# Fitting a nanobody to a strand of SecB

Let's begin with a glutamate. It lies on a strand of our target, the protein-export chaperone SecB from Xenorhabdus, where it pairs with the backbone of the starting nanobody and also hydrogen-bonds to one of its serines. All the structures, gains, losses and neutral effects here are computational estimates rather than measurements.

Our target: MLLHLKSAQKKLQIVNVLIRDGYFSVNPEIKVTFMDKILSENKTKPQSYEAVTLAHELSTDDDENHAYVFDFDVSVRVVKIKESKDEDIDEKDVIYMINAQFEAFYTSKEKLTEEEIKAFSKNNVTYHAWPYWREFVQSACSRMGTQPLQIPMFKLK

Our starting binder: EVQLVESGGGVVQPGGSLRLSCAASGFTVIKYLMSWVRQAPGKGPEWVSSIAGPNGRTLYADSVKGRFTISRDNSKNTLYLQMNSLRPEDTALYYCARDRLLKSGGKITVLSDHSSQGTLVTVSS

Here is the predicted structure of the unmutated complex.
Amino acid sequence: MLLHLKSAQKKLQIVNVLIRDGYFSVNPEIKVTFMDKILSENKTKPQSYEAVTLAHELSTDDDENHAYVFDFDVSVRVVKIKESKDEDIDEKDVIYMINAQFEAFYTSKEKLTEEEIKAFSKNNVTYHAWPYWREFVQSACSRMGTQPLQIPMFKLK
Amino acid sequence: EVQLVESGGGVVQPGGSLRLSCAASGFTVIKYLMSWVRQAPGKGPEWVSSIAGPNGRTLYADSVKGRFTISRDNSKNTLYLQMNSLRPEDTALYYCARDRLLKSGGKITVLSDHSSQGTLVTVSS
Repeated sequence: MLLHLKSAQKKLQIVNVLIRDGYFSVNPEIKVTFMDKILSENKTKPQSYEAVTLAHELSTDDDENHAYVFDFDVSVRVVKIKESKDEDIDEKDVIYMINAQFEAFYTSKEKLTEEEIKAFSKNNVTYHAWPYWREFVQSACSRMGTQPLQIPMFKLK
Repeated sequence: EVQLVESGGGVVQPGGSLRLSCAASGFTVIKYLMSWVRQAPGKGPEWVSSIAGPNGRTLYADSVKGRFTISRDNSKNTLYLQMNSLRPEDTALYYCARDRLLKSGGKITVLSDHSSQGTLVTVSS
């Protein structure tokens, strides 16, 4: 694992991180102008998801250049906390959600092995793309006119 | 401790249906990409289907599109594969896996850190 990760890190050069899909929405029973009131009147918590779901090894015209795109799926939703200790959340308890898929694009002068791709996919792609996700969340909250949702730092390890 | 335990395999006639289950413990299925993989006798592993994220985005291999449906029950922390219109070439050991995918040359490979042992599905007259 560590040897494969170090090898991948030496091979891969990041080119960009771009958004492929991004959306945010408010519960249809809620008027957006009342979002902060609803947030103040209810106990809430964020529920988050992130994963590198798919690595694409792309064809190139040049045998000396290799291209890799990693799909980085992220979402967060802010949900009402139910009065019971039961933490099961209904879809109707969702106040708002923010979702995105980013593409992290890398080049390499050497072809990566499956073990190198697997090792790099565990944390490094997420680490590189995380600032773009945090920015998207901040922008979404601003556009909805709601208090910022703080997305914690992603730590490598 | 992460565990994946599958069930639901058996013998079925062509055109029949089976539903496979994969019970997870030690983690929450909604927080991961979850996949079904099959391995036919004498062949390498073949990715079948995946489901990911709170919105339940699904992916299917071309060979099973329209016939198989992946789903999950978050309250039971369980992954399912509904297999309809089964064919003899669907005969394989089916197992579930957690983690991510690699697409290269049109082929998808599961890059898993945890998988179940497998349940045999036999489609035969």

Numbering runs sequentially along each chain, not by an antibody scheme. The glutamate is target E57, and the binder's third variable loop lies beside its strand, from T53 to E57. Each trial makes one or more swaps in the best design so far, which we call the template.

## Trial 1: L33F

Binder L33 rests against target T53. Once L33F is made, the binder is predicted to grip about as tightly as the template, so we keep leucine. The ring still meets T53, while binder R100 loses touch with target K122. Extra bulk apparently adds little here.

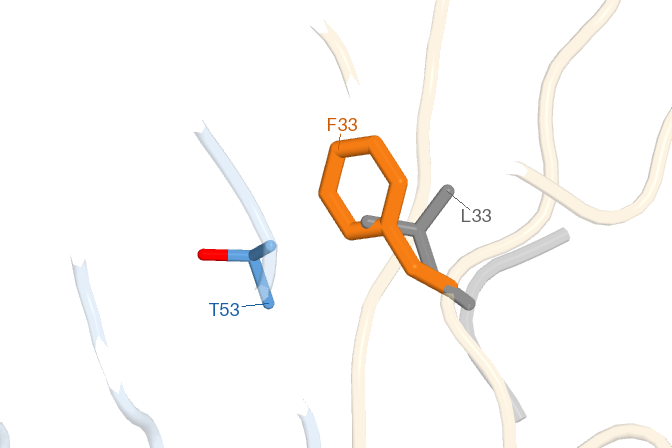
L33F, with the old side chain in gray, the new one in orange and target T53 in blue. Here and below, any dashes link polar atoms that lie close in one sampled model; a bond that most other predictions lack is treated as absent in the text.

## Trial 2: L101S

Binder L101 makes backbone hydrogen bonds to target T53 and A55 and leans on target L54. The computed effect of L101S on binding is detrimental. The variant has no reliable placement. Serine could make the same backbone bonds, which suggests that leucine's hydrophobic side chain helps hold the pairing together.

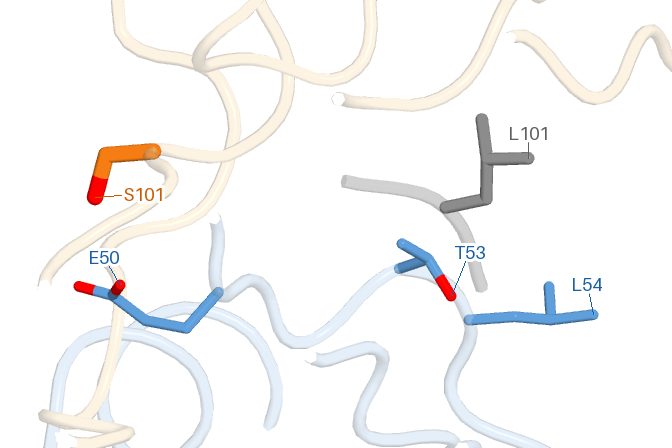
L101S laid onto the template's pose, with target E50, T53 and L54.

## Trial 3: Y32S/L101V/L102R

Binder Y32 grazes target Y49, L101 pairs with the strand, and L102 sits against target A55, E114 and I117. The Y32S/L101V/L102R variant probably binds worse, by prediction. Its position is uncertain. Shortening one leucine and replacing the other with a charge may spoil the hydrophobic fit, but we cannot separate the swaps.

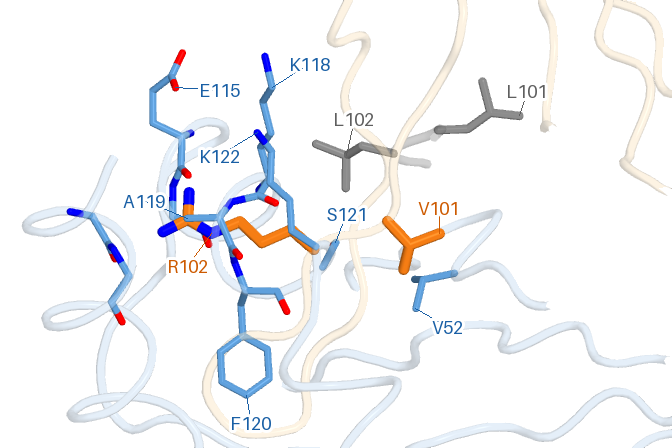
L101V/L102R laid onto the template's pose, with target residues including V52, E115, K118 and S121.

## Trial 4: L101I

Now binder L101, lying against target L54, becomes its isomer. The computed binding call for L101I is a loss. No dependable bound arrangement emerges. Isoleucine is similarly greasy but branches closer to the backbone, so shape seems to matter as well as hydrophobicity.

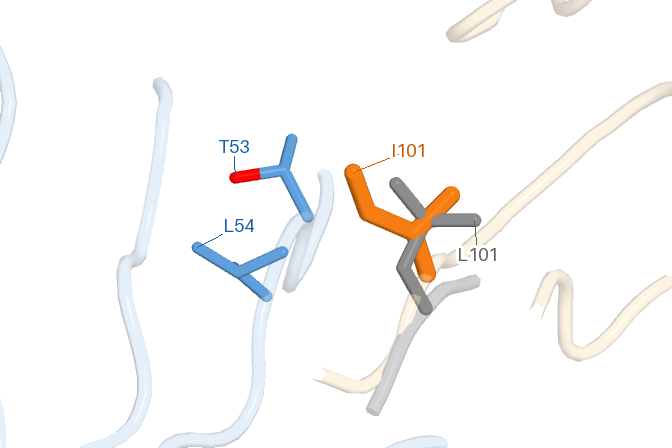
L101I beside target T53 and L54.

## Trial 5: R100Q/L101Y/L102I

Binder R100 lies against target S121 and K122, L101 follows the strand, and L102 spans strand and helix. Once R100Q/L101Y/L102I is made, we expect a looser grip than the template's. The model gives us no trustworthy contacts. Tyrosine may be too bulky at 101, though either companion swap could contribute.

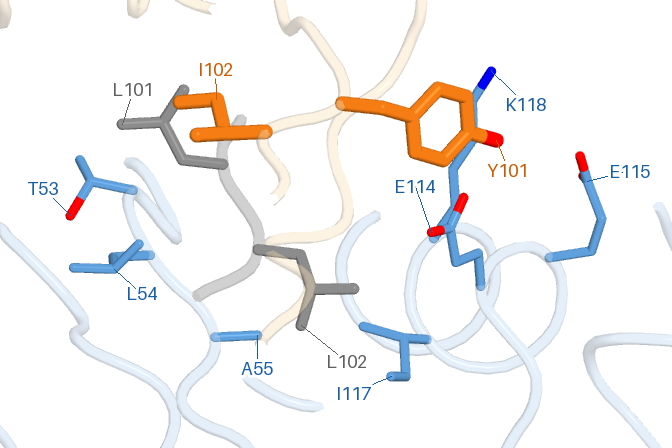
L101Y/L102I laid onto the template's pose, with target residues including T53, L54, A55 and I117.

## Trial 6: R57K/L111I/D113F

Binder R57 forms a salt bridge with target D73. Binder L111 leans on target K118, and D113 just brushes target K118 and K122. The predicted effect of R57K/L111I/D113F is unfavorable. The complex is too uncertain to read. Shortening the positive side chain or removing an acid near lysines might each cost some attraction.

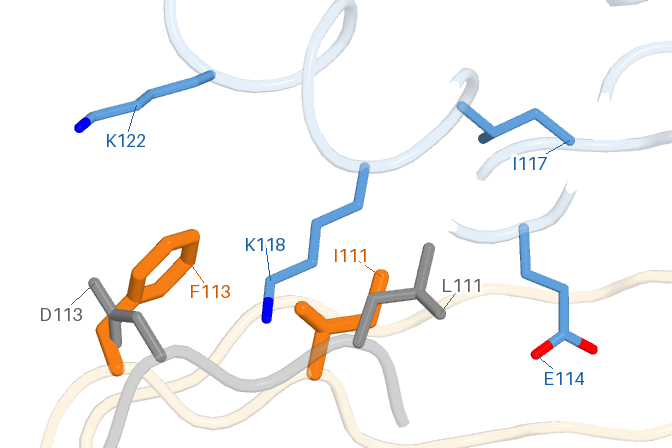
L111I/D113F with target E114, I117, K118 and K122.

## Trial 7: Y32L

Binder Y32 makes only glancing contact with target Y49. The Y32L variant is modelled as probably binding about equally, and the template stays. Leucine skims Y49 just as lightly, so the binder's ring probably contributes little.

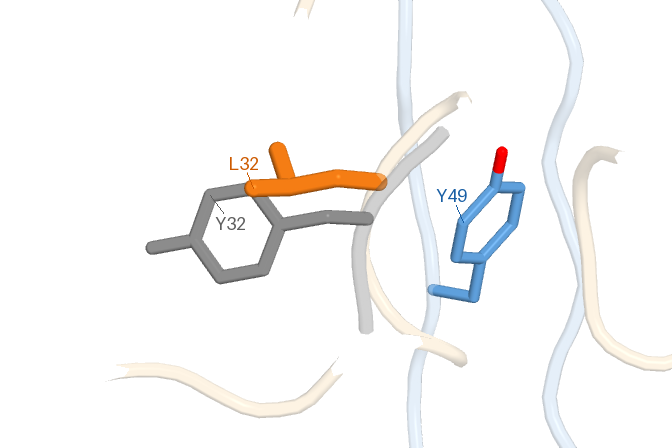
Y32L near target Y49.

## Trial 8: R100M

Binder R100 rests on S121 and K122 of the target helix. The predicted binding call for R100M is a large gain, and this becomes our template.

Methionine keeps S121, leaves K122 and reaches target T53 and A55 on the strand. Its flexible, nonpolar chain plausibly fills the space between strand and helix. The swap also removes a positive charge from beside a target lysine, which may relieve repulsion.

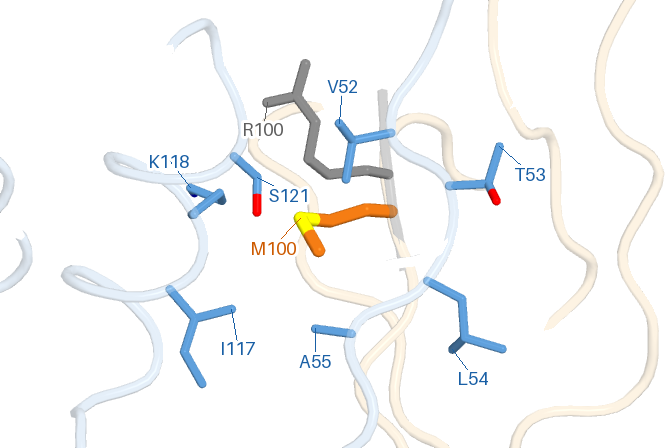
R100M among target V52, T53, L54, A55, I117, K118 and S121.

## Trial 9: M100L/L102V/S112D

Binder M100 now touches target T53, A55 and S121, L102 meets target A55, E114 and I117, and S112 grazes target K118. Once M100L/L102V/S112D is made, the modelled grip is far looser than the template's.

Leucine at 100 contacts target V52, T53 and L54 but misses S121. Valine scarcely reaches target L54, A55 and I117, and the aspartate only skims K118. Together, the shorter side chains at 100 and 102 may let go of the helix.

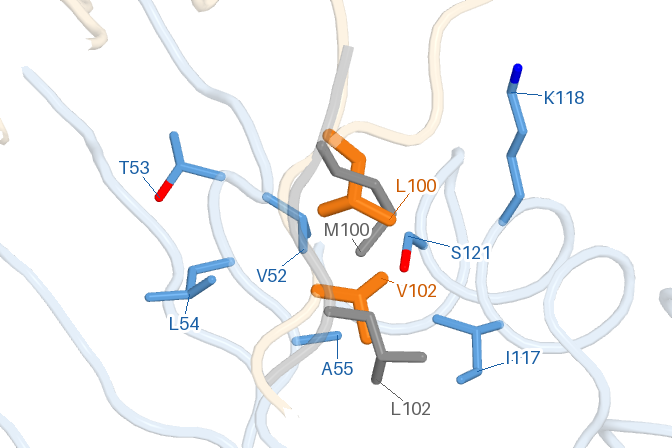
M100L/L102V with target V52 through A55, I117, K118 and S121.

## Trial 10: K31N

Binder K31 has no lasting contact with the target. The computed effect of K31N is neutral, so lysine stays. Asparagine just brushes target Y49, as we might expect at the rim of an interface.

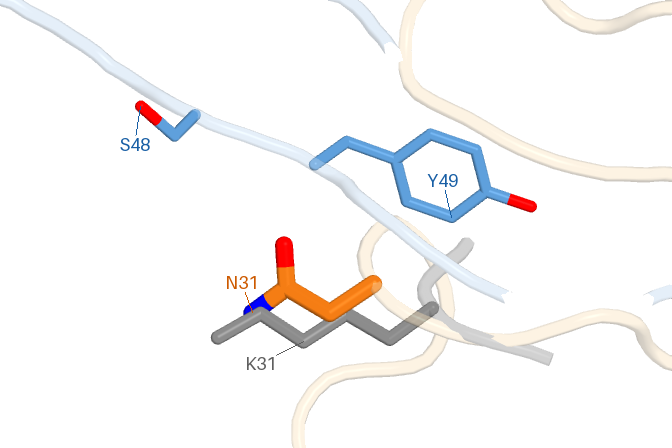
K31N near target S48 and Y49.

## Trial 11: L33Q/G53I/R57T

Binder L33 rests on target T53, binder G53 grazes target Y49, and in this template binder R57 forms its salt bridge with target D21. The L33Q/G53I/R57T variant probably binds worse, according to the prediction.

Glutamine adds a hydrogen bond to the T53 backbone, and isoleucine settles against Y49. But threonine loses the salt bridge, and binder D113 loses its own with target K118. Binder L101 and L102 also shed some packing, while M100 and S112 gain contacts. The lost charge pairs may outweigh the additions.

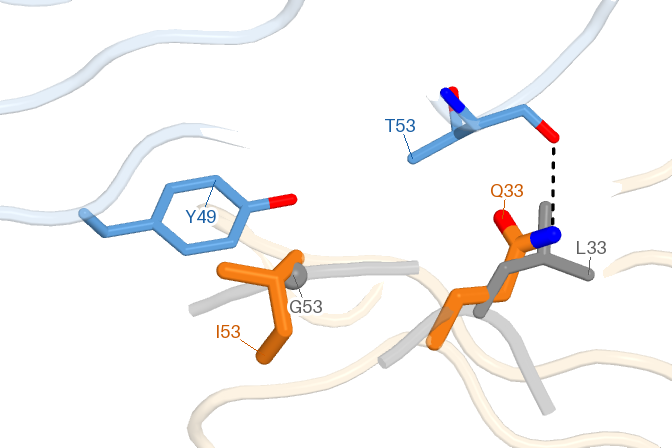
L33Q/G53I with target Y49 and T53.

## Trial 12: L33M/S104D/D113A

Binder L33 touches target T53, S104 hydrogen-bonds to target E57, and D113 pairs with target K118. The computed binding call for L33M/S104D/D113A is a large loss. We get no credible placement, but chemistry offers a guess: aspartate at 104 would face the negative E57, while alanine at 113 gives up a salt bridge.

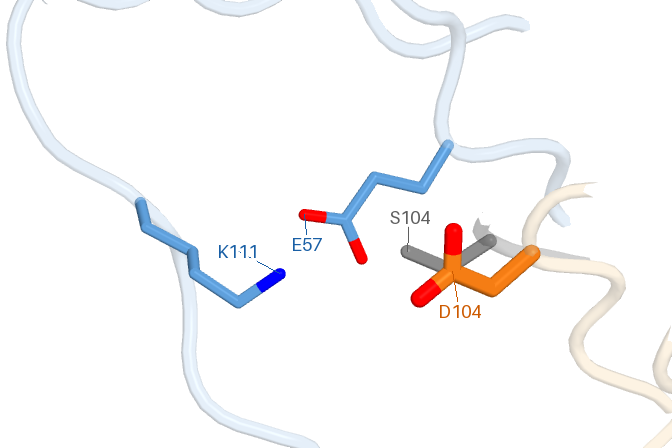
S104D with target E57 and K111.

## Trial 13: L102I

Binder L102 lies between target A55 on the strand and E114 and I117 on the helix. Once L102I is made, the binder is expected to hold more loosely than the template. Isoleucine retains A55 and I117 but no longer reaches E114. Branching next to the backbone probably leaves too little bulk farther out.

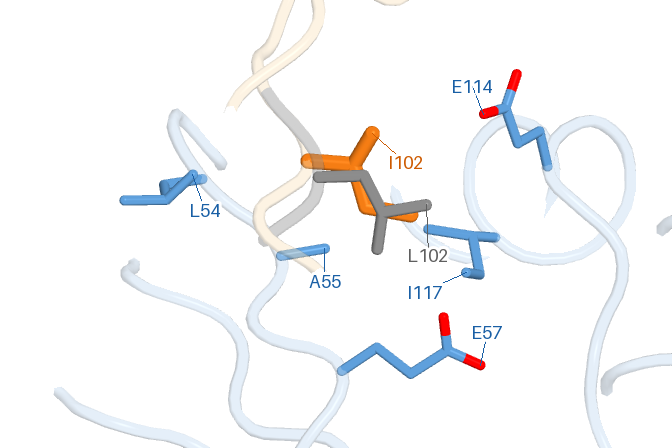
L102I among target L54, A55, E57, E114 and I117.

## Trial 14: L33K

We return to binder L33, against target T53. The predicted effect of L33K is neutral, and we keep the template. Lysine still touches T53, presumably through its hydrocarbon stem. Binder S112 gains a backbone hydrogen bond to target K118, while D113 loses its salt bridge and L101 and L102 lose some packing. These shifts may offset one another or simply matter little.

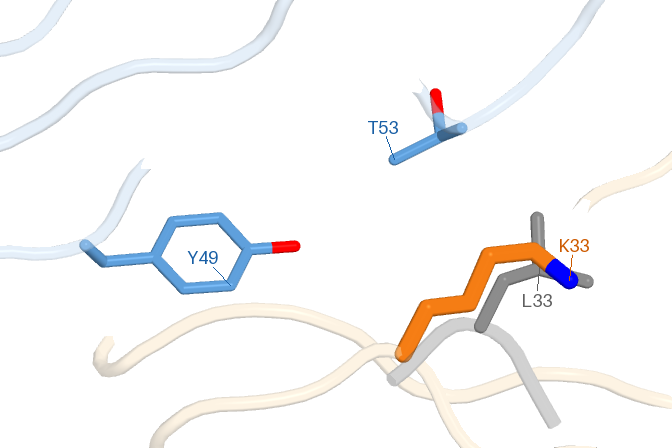
L33K beside target Y49 and T53.

## Trial 15: M100T

Binder M100 links target T53 and A55 with S121. The M100T variant is predicted to bind worse, in all likelihood. Threonine hydrogen-bonds to the backbone of target V52 and nestles against target V52 and L54. It appears too short to reach the helix, and the new bond does not seem to compensate.

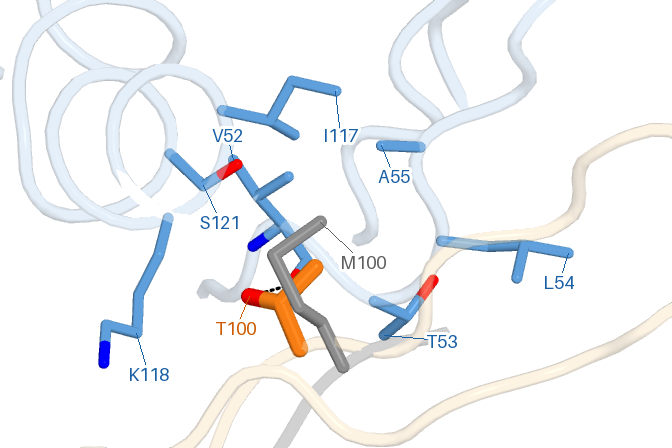
M100T with target V52 through A55, I117, K118 and S121.

## Trial 16: S104T

Binder S104 lies against target E57 and hydrogen-bonds to it. The modelled binding call for S104T is no change, so serine stays. Threonine preserves both interactions, although binder L111 slips off target K118. The shared hydroxyl is probably what counts.

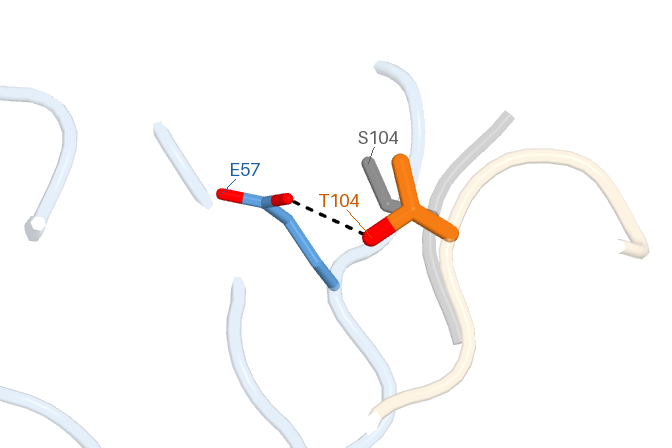
S104T beside target E57.

## Trial 17: I30R/P54L/L102F

Binder I30 has no consistent partner, P54 rests on target Y49, and L102 meets target A55, E114 and I117. Once I30R/P54L/L102F is made, the binder is predicted to grip more tightly than the template, and we carry all three swaps forward.

Arginine hydrogen-bonds to target Q47, though it sits near the like charge of target R77. The binder's new L54 spreads across target S48, Y49, S75, V76 and R77. Phenylalanine keeps A55 and I117 and trades E114 for E57. Binder M100 and K103 also pick up target L54 and H56, respectively. Broader packing is a likely explanation, but no single swap can take the credit.

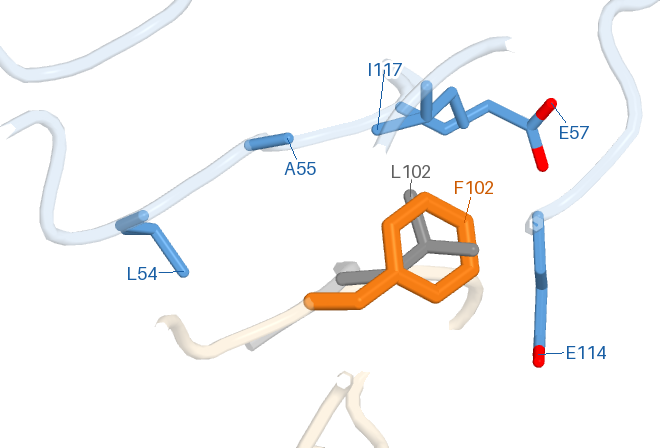
L102F among target L54, A55, E57, E114 and I117.

## What this target wants

The best design overall carries I30R/P54L/R100M/L102F. It is predicted to bind far better than the start, and its interface is modelled with confidence.

Its sequence: EVQLVESGGGVVQPGGSLRLSCAASGFTVRKYLMSWVRQAPGKGPEWVSSIAGLNGRTLYADSVKGRFTISRDNSKNTLYLQMNSLRPEDTALYYCARDMLFKSGGKITVLSDHSSQGTLVTVSS

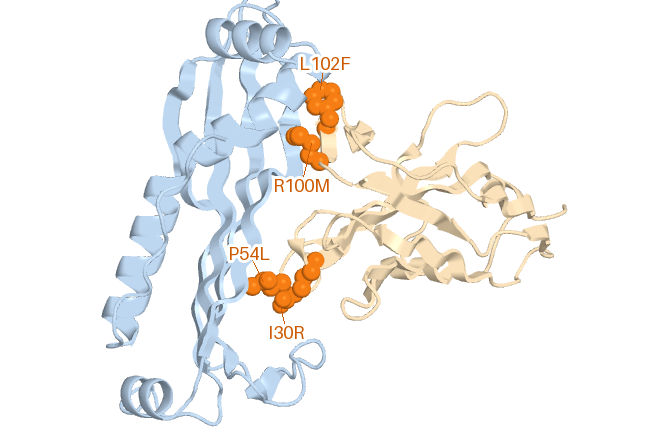
The final complex, with the target in pale blue, the binder in pale orange and the side chains of I30R/P54L/R100M/L102F as orange spheres.

So what do the predictions favor? First, a loop whose backbone, at binder L101 and K103, pairs with target T53, A55 and E57. They favor leucine at 101, where even isoleucine falls short.

Next, they favor hydrophobic side chains long enough to touch both strand and helix. Methionine at binder 100 is the clearest case. At 102, leucine serves, as does phenylalanine alongside its companion swaps. Leucine at binder 54 extends the packing toward target S75 through R77, though its separate worth is untested.

Around that core, the preferred designs keep a hydroxyl at binder 104 for target E57, arginine at 57 for a target aspartate, and aspartate at 113 for target K118 and K122. Those features are only ever removed in combined swaps, so the evidence is softer. Binder 31, 32 and 33 tolerate the single swaps tried.

The predictions argue against short side chains, or ones branched next to the backbone, at binder 100 through 102. They also disfavor arginine at 100 and, more tentatively, an acid facing the glutamate we began with.